Scientist: How does a nanobody grip a site that mixes acids, bases and exposed aromatic rings across a helix and several strands? The target is a bacterial HMA domain-containing protein.

Target sequence: MKPFISLLTSLLLFAVSPGWAGAPQVVEIEVTGMTCPFCVYGTEKKLNKLQGVESADVSLKNKRARIFMKQGKSADLKAIRKAIVDAGFTPGEVIFQPDGSAK

Starting nanobody: DVQLVESGGGVVQPGGSLRLSCVASGYNVKDAQNGWYRQAPGKEREKVAHITRSGLTLYADSAKGRFTISRDESKNTVYLQMNSLRPEDTAAYYCRAINFERRRQYWGQGTLVTVSS

Colleague: It has to pair polar groups while covering the greasy patches. The structures and binding effects I describe are all computed, not measured. Numbering runs sequentially along each chain, without an antibody scheme.

Scientist: In the first step, does the binder attach better after Q33R+S54N+I98V+E101Q?

Colleague: No, it is predicted to attach less well. Originally, binder Gln33 in CDR1 hydrogen-bonds to target Ser55 and the Ala56 backbone, and Ser54 in CDR2 to target Glu44. In CDR3, Ile98 rests on target Phe68 and Glu101 grazes target Arg66. The variant has no reliable pose, so I cannot single out a cause. We keep the starting design.

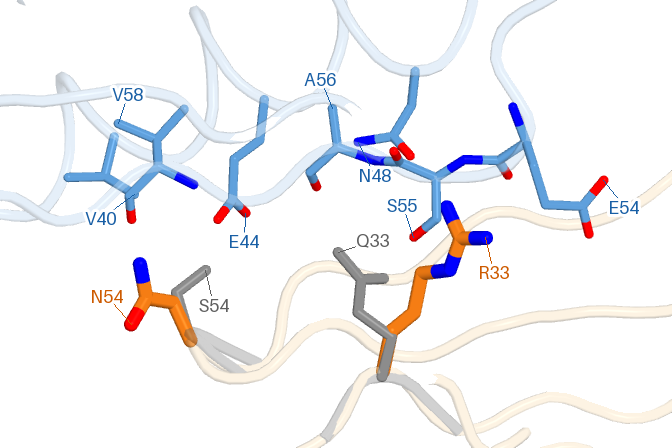
Q33R and S54N overlaid on the earlier pose near target Glu44, Ser55 and Ala56, with old side chains gray, new ones orange and target residues blue. These views use one predicted model apiece and draw its polar contacts as dashes; the discussion ignores those that don't recur across predictions.

Scientist: What is Q105S likely to do to binding?

Colleague: Likely enhance it. In CDR3, Gln105 only brushes target Gly22, and serine holds no lasting contact. Binder framework residue Lys47 gains a salt bridge to target Glu54, though the link to this substitution is unclear. This becomes the working design.

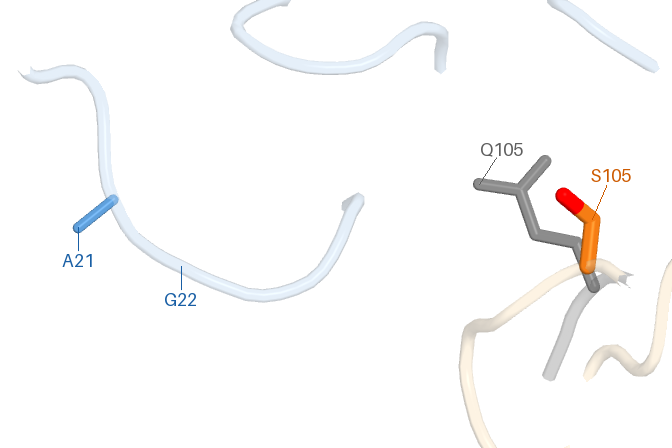
Q105S beside target Ala21 and Gly22.

Scientist: How would you describe the impact of Q33D?

Colleague: Positive, most likely, and it is kept. Aspartate retains the hydrogen bond to target Ser55, loses the one to Ala56 and lies against Asp57, despite their like charges. Binder His50 switches its hydrogen bond from target Asn48 to Ser55. Perhaps a shorter side chain lets this region fit more closely.

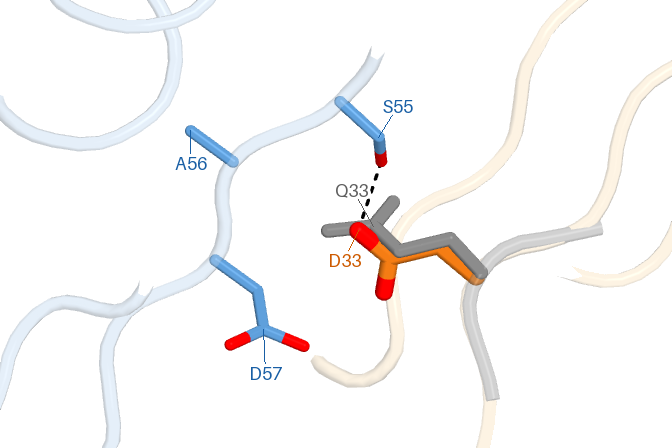
Q33D near target Ser55, Ala56 and Asp57, with the old binder overlaid on the new pose.

Scientist: Does it attach better after D33V+R53G+N99D+S105R?

Colleague: No, the prediction is weaker attachment. Valine gives up the hydrogen bond to target Ser55, and glycine removes the salt bridge from CDR2 Arg53 to target Asp57. Binder position 99 still just skims target Phe68. Arg105 adds salt bridges to the target's Glu54 and Asp99, but binder Lys47 loses its own. The losses may outweigh the gains, and the set is dropped.

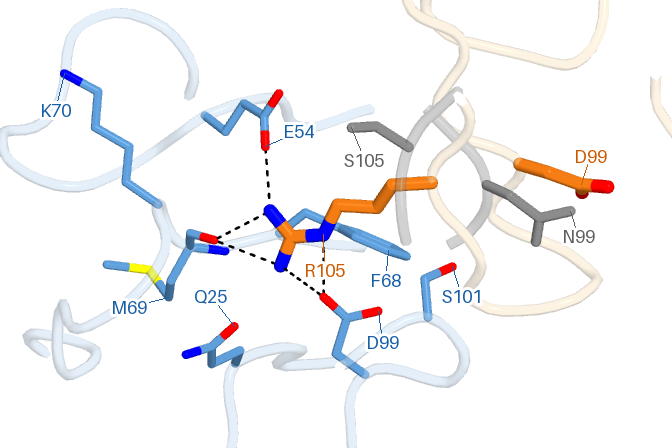
S105R and N99D near target Glu54, Phe68, Met69 and Asp99.

Scientist: What is D33N likely to do?

Colleague: Likely strengthen binding. Asparagine keeps the hydrogen bond to target Ser55 and restores the one to the Ala56 backbone. It is about aspartate's size, but its neutral amide can donate hydrogen bonds and should escape repulsion from target Asp57. Asn33 joins the working design.

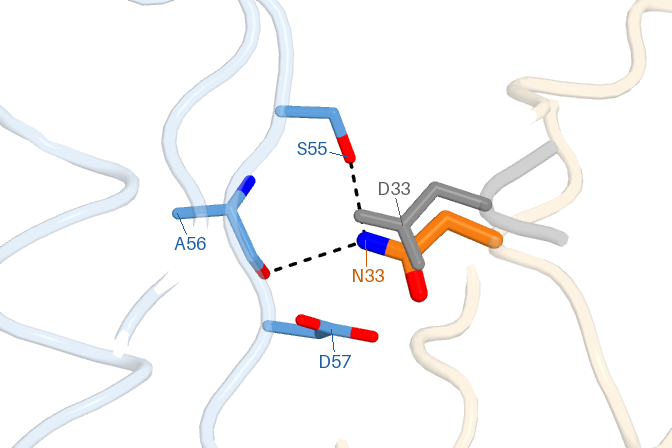
D33N beside target Ser55, Ala56 and Asp57.

Scientist: And the impact of R104A?

Colleague: Negligible, most likely. Arginine and alanine alike make only glancing contact with target Phe68, so this CDR3 side chain seems to contribute little. Arg104 stays.

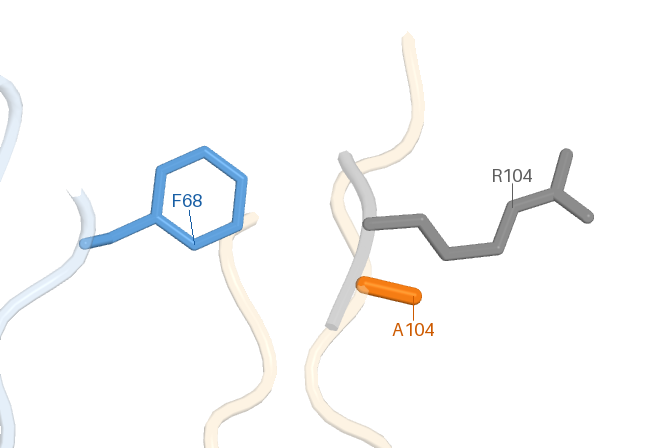
R104A near target Phe68.

Scientist: Does H50V make it attach better?

Colleague: No, about as before in the predictions. His50 in CDR2 hydrogen-bonds to and leans on target Asn48, while valine makes no persistent contact. Binder Ile98 and Phe100 pick up packing on target Ser55, which may compensate. We retain histidine.

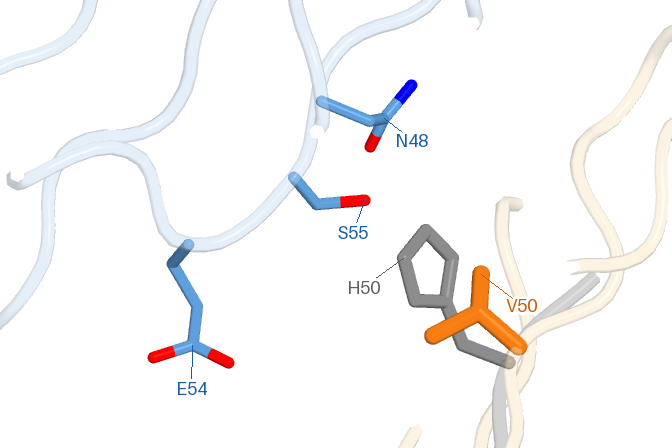
H50V near target Asn48, Glu54 and Ser55.

Scientist: What is R104K likely to do?

Colleague: Likely nothing. Lysine preserves the positive charge and the marginal contact with target Phe68. The working design is unchanged.

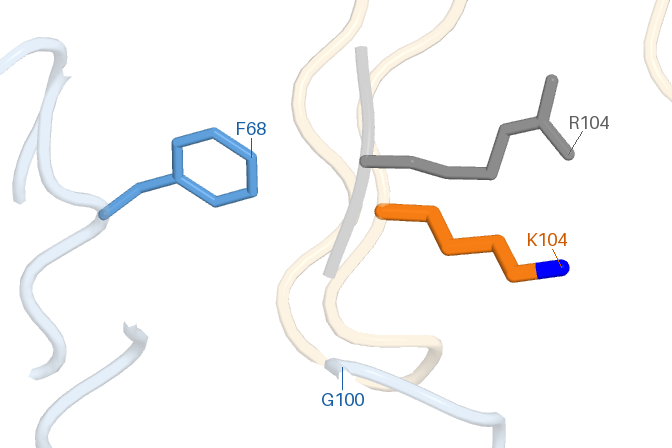
R104K with target Phe68 and Gly100.

Scientist: How would you describe the effect of K30S?

Colleague: Probably negligible. Neither side chain at this CDR1 position engages the target consistently, so there is little to lose or gain. Lys30 remains.

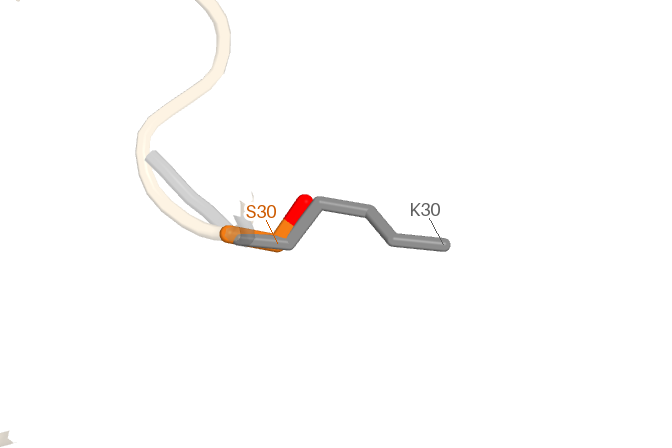
K30S, with no target residue close enough to be drawn.

Scientist: Is attachment better after L58E?

Colleague: No, it is expected to be much the same. Leu58 in CDR2 sits against target Asn48, and glutamate hydrogen-bonds to it instead, while binder His50 stops packing there. The exchange looks even, and leucine stays after this step.

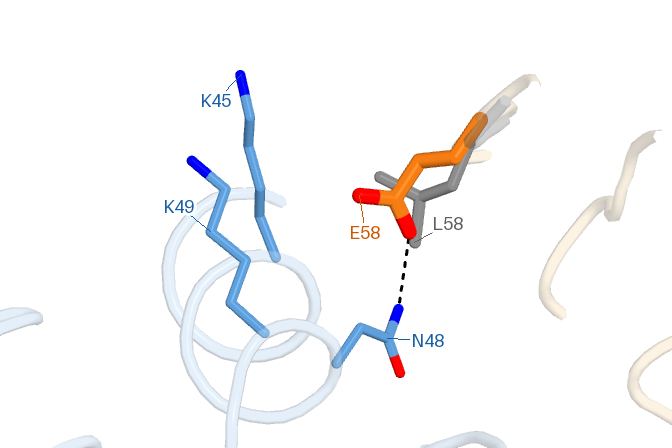
L58E beside target Lys45, Asn48 and Lys49.

Scientist: What is N34H+R53T+L58E+F100W likely to do?

Colleague: Likely enhance binding. In CDR3, Phe100 already covers target Ala56, Asp57, Arg66, Ile67 and Phe68. The larger tryptophan also reaches Ser55 and hydrogen-bonds to Asp57, as its ring NH allows. Thr53 replaces arginine's salt bridge to target Asp57 with a hydrogen bond and removes a positive charge near target Arg66. Binder Glu58 only skirts the helix, and position 34 in CDR1 has no stable contact either way. The changes around Asp57 are a plausible cause, but none is isolated. All four are carried forward.

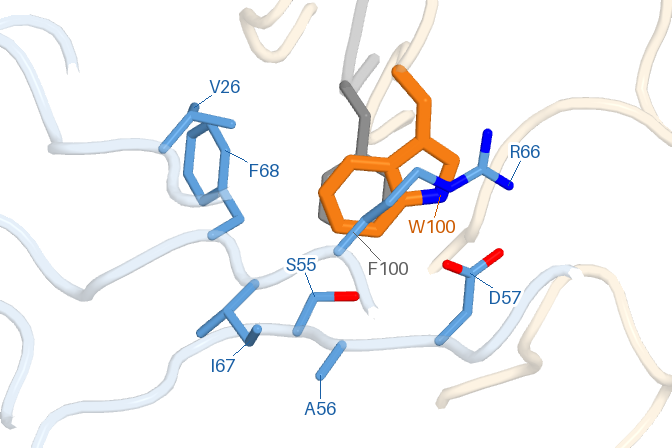
F100W against target Ser55, Ala56, Asp57, Arg66, Ile67 and Phe68.

Scientist: How would you describe the impact of N33S?

Colleague: Strongly negative, most likely. The hydrogen bonds to target Ser55 and Ala56 both vanish, leaving serine faintly touching Asp57. The pose shifts, with binder His50 losing its bond to target Ser55 and binder Ser54 leaving target Tyr41. Serine is presumably too short to anchor this strand, so we keep Asn33.

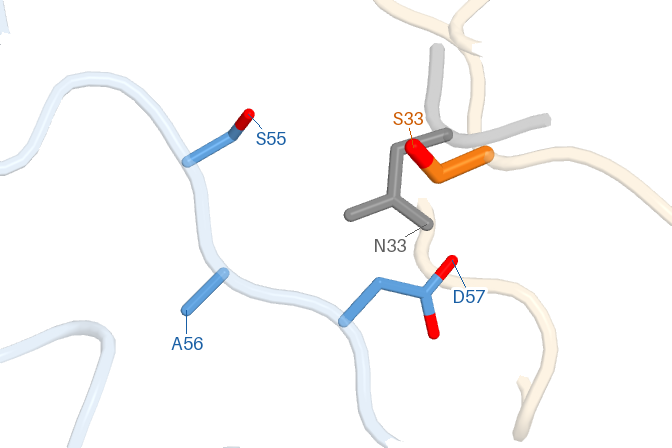
N33S near target Ser55, Ala56 and Asp57.

Scientist: Does R104K improve attachment in the current working design?

Colleague: No, the computed binding is again about the same. Both side chains merely brush target Phe68, and arginine stays.

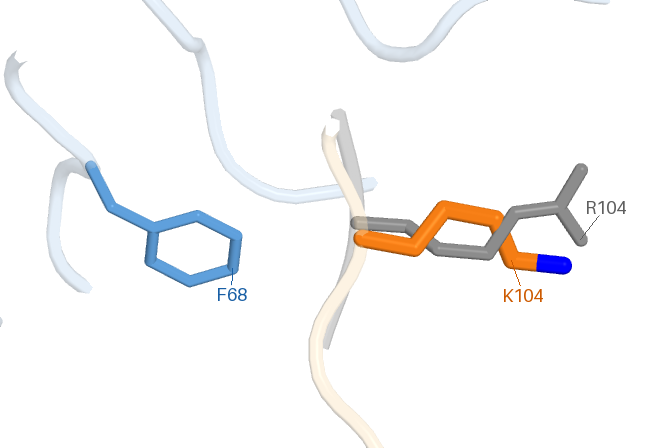
R104K beside target Phe68.

Scientist: What is S54N likely to do by itself?

Colleague: Likely nothing. Like serine, asparagine hydrogen-bonds to target Glu44 and, through its backbone, to Tyr41. It adds packing on target Val40 and Glu44 and a hydrogen bond to the Val58 backbone. Burying a larger polar group may offset those gains. Ser54 is retained.

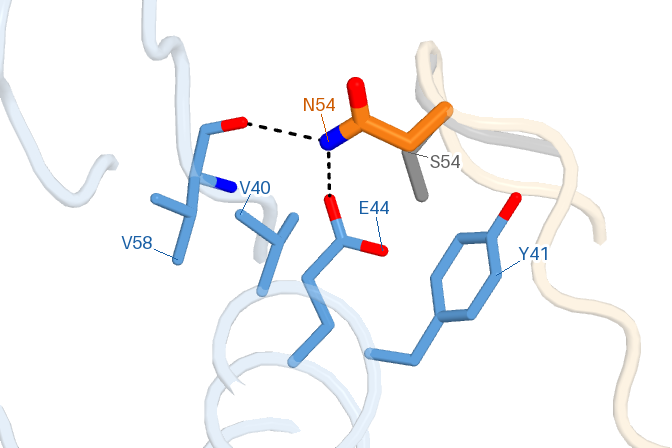
S54N among target Val40, Tyr41, Glu44 and Val58.

Scientist: And the impact of T53F?

Colleague: Very negative, most likely. Phenylalanine spreads over target Asp57, Val58 and Ser59 but cannot supply threonine's hydrogen bond to Asp57. Binder Asn33 loses its bond to the target's Ala56 backbone, and binder Trp100 no longer rests on Ala56. The rigid ring seems to displace its neighbours, so Thr53 stays.

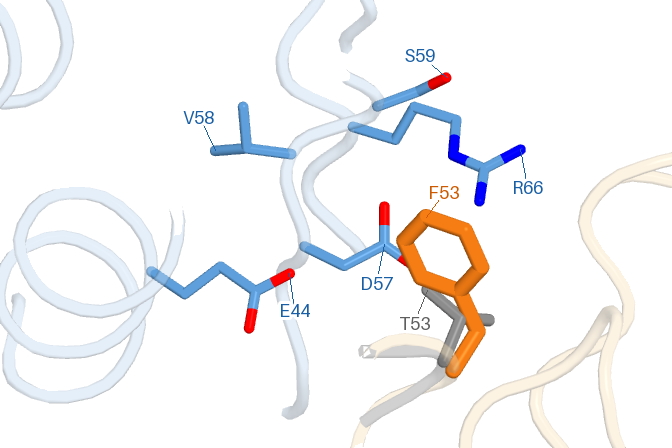
T53F near target Asp57, Val58 and Ser59, with the old binder overlaid on the new pose.

Scientist: Does the binder attach better after R103Y?

Colleague: No, it is modelled to attach about as before. Arg103 in CDR3 forms a salt bridge with target Glu28 and lies on Val26 and Phe96, but sits near the like charge of Arg64. Tyrosine keeps only the Val26 contact. Relief from repulsion may balance the losses, and arginine is kept.

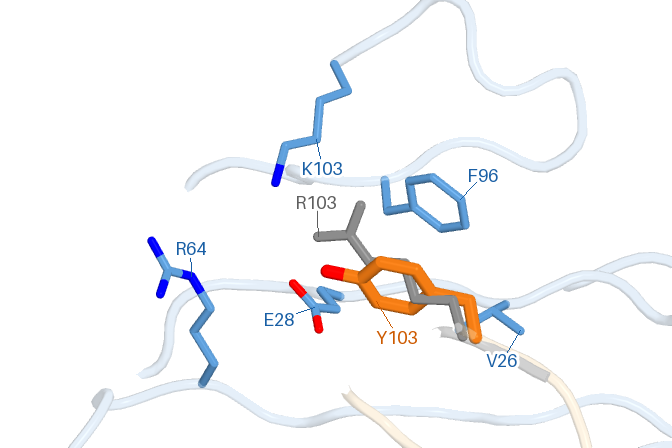
R103Y near target Val26, Glu28, Arg64 and Phe96.

Scientist: Which design is best overall?

Colleague: The one carrying Q33N+N34H+R53T+L58E+F100W+Q105S. It is predicted to bind far better than the starting nanobody, with a confidently modelled interface.

Final sequence: DVQLVESGGGVVQPGGSLRLSCVASGYNVKDANHGWYRQAPGKEREKVAHITTSGLTEYADSAKGRFTISRDESKNTVYLQMNSLRPEDTAAYYCRAINWERRRSYWGQGTLVTVSS

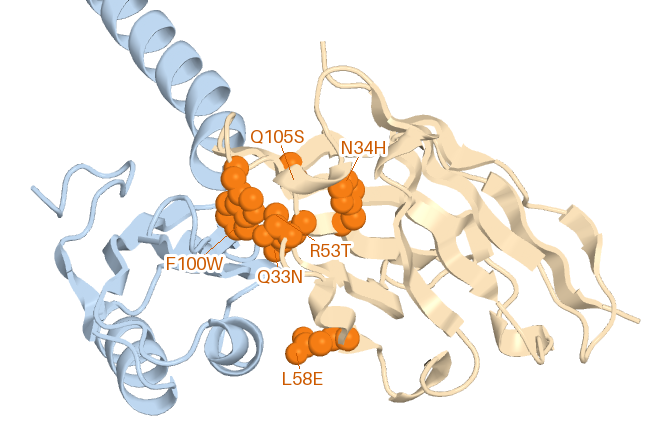
The final complex, with the target pale blue, the binder pale orange and side chains that differ from the start as orange spheres.

Scientist: So what does this target want from a binder?

Colleague: The predictions favor close polar pairing along the target strand from Glu54 to Asp57. At binder position 33 they prefer asparagine, whose amide reaches target Ser55 and the Ala56 backbone. They also favor a small hydrogen-bonding side chain at 53 and tryptophan at 100, both meeting target Asp57, although those two arrive together.

Around that core, binder Tyr37, Lys47 and Arg96 pair with target Glu54, Ile98 covers target Phe68, and Thr52, Ser54 and Leu56 hold the target helix around Tyr41 and Glu44. Binder positions 30, 50, 54, 58, 103 and 104 tolerate the substitutions tried, and extra contacts alone do not ensure a predicted gain. The clearest things to avoid are shrinking position 33 to serine and putting a bulky ring such as phenylalanine at 53.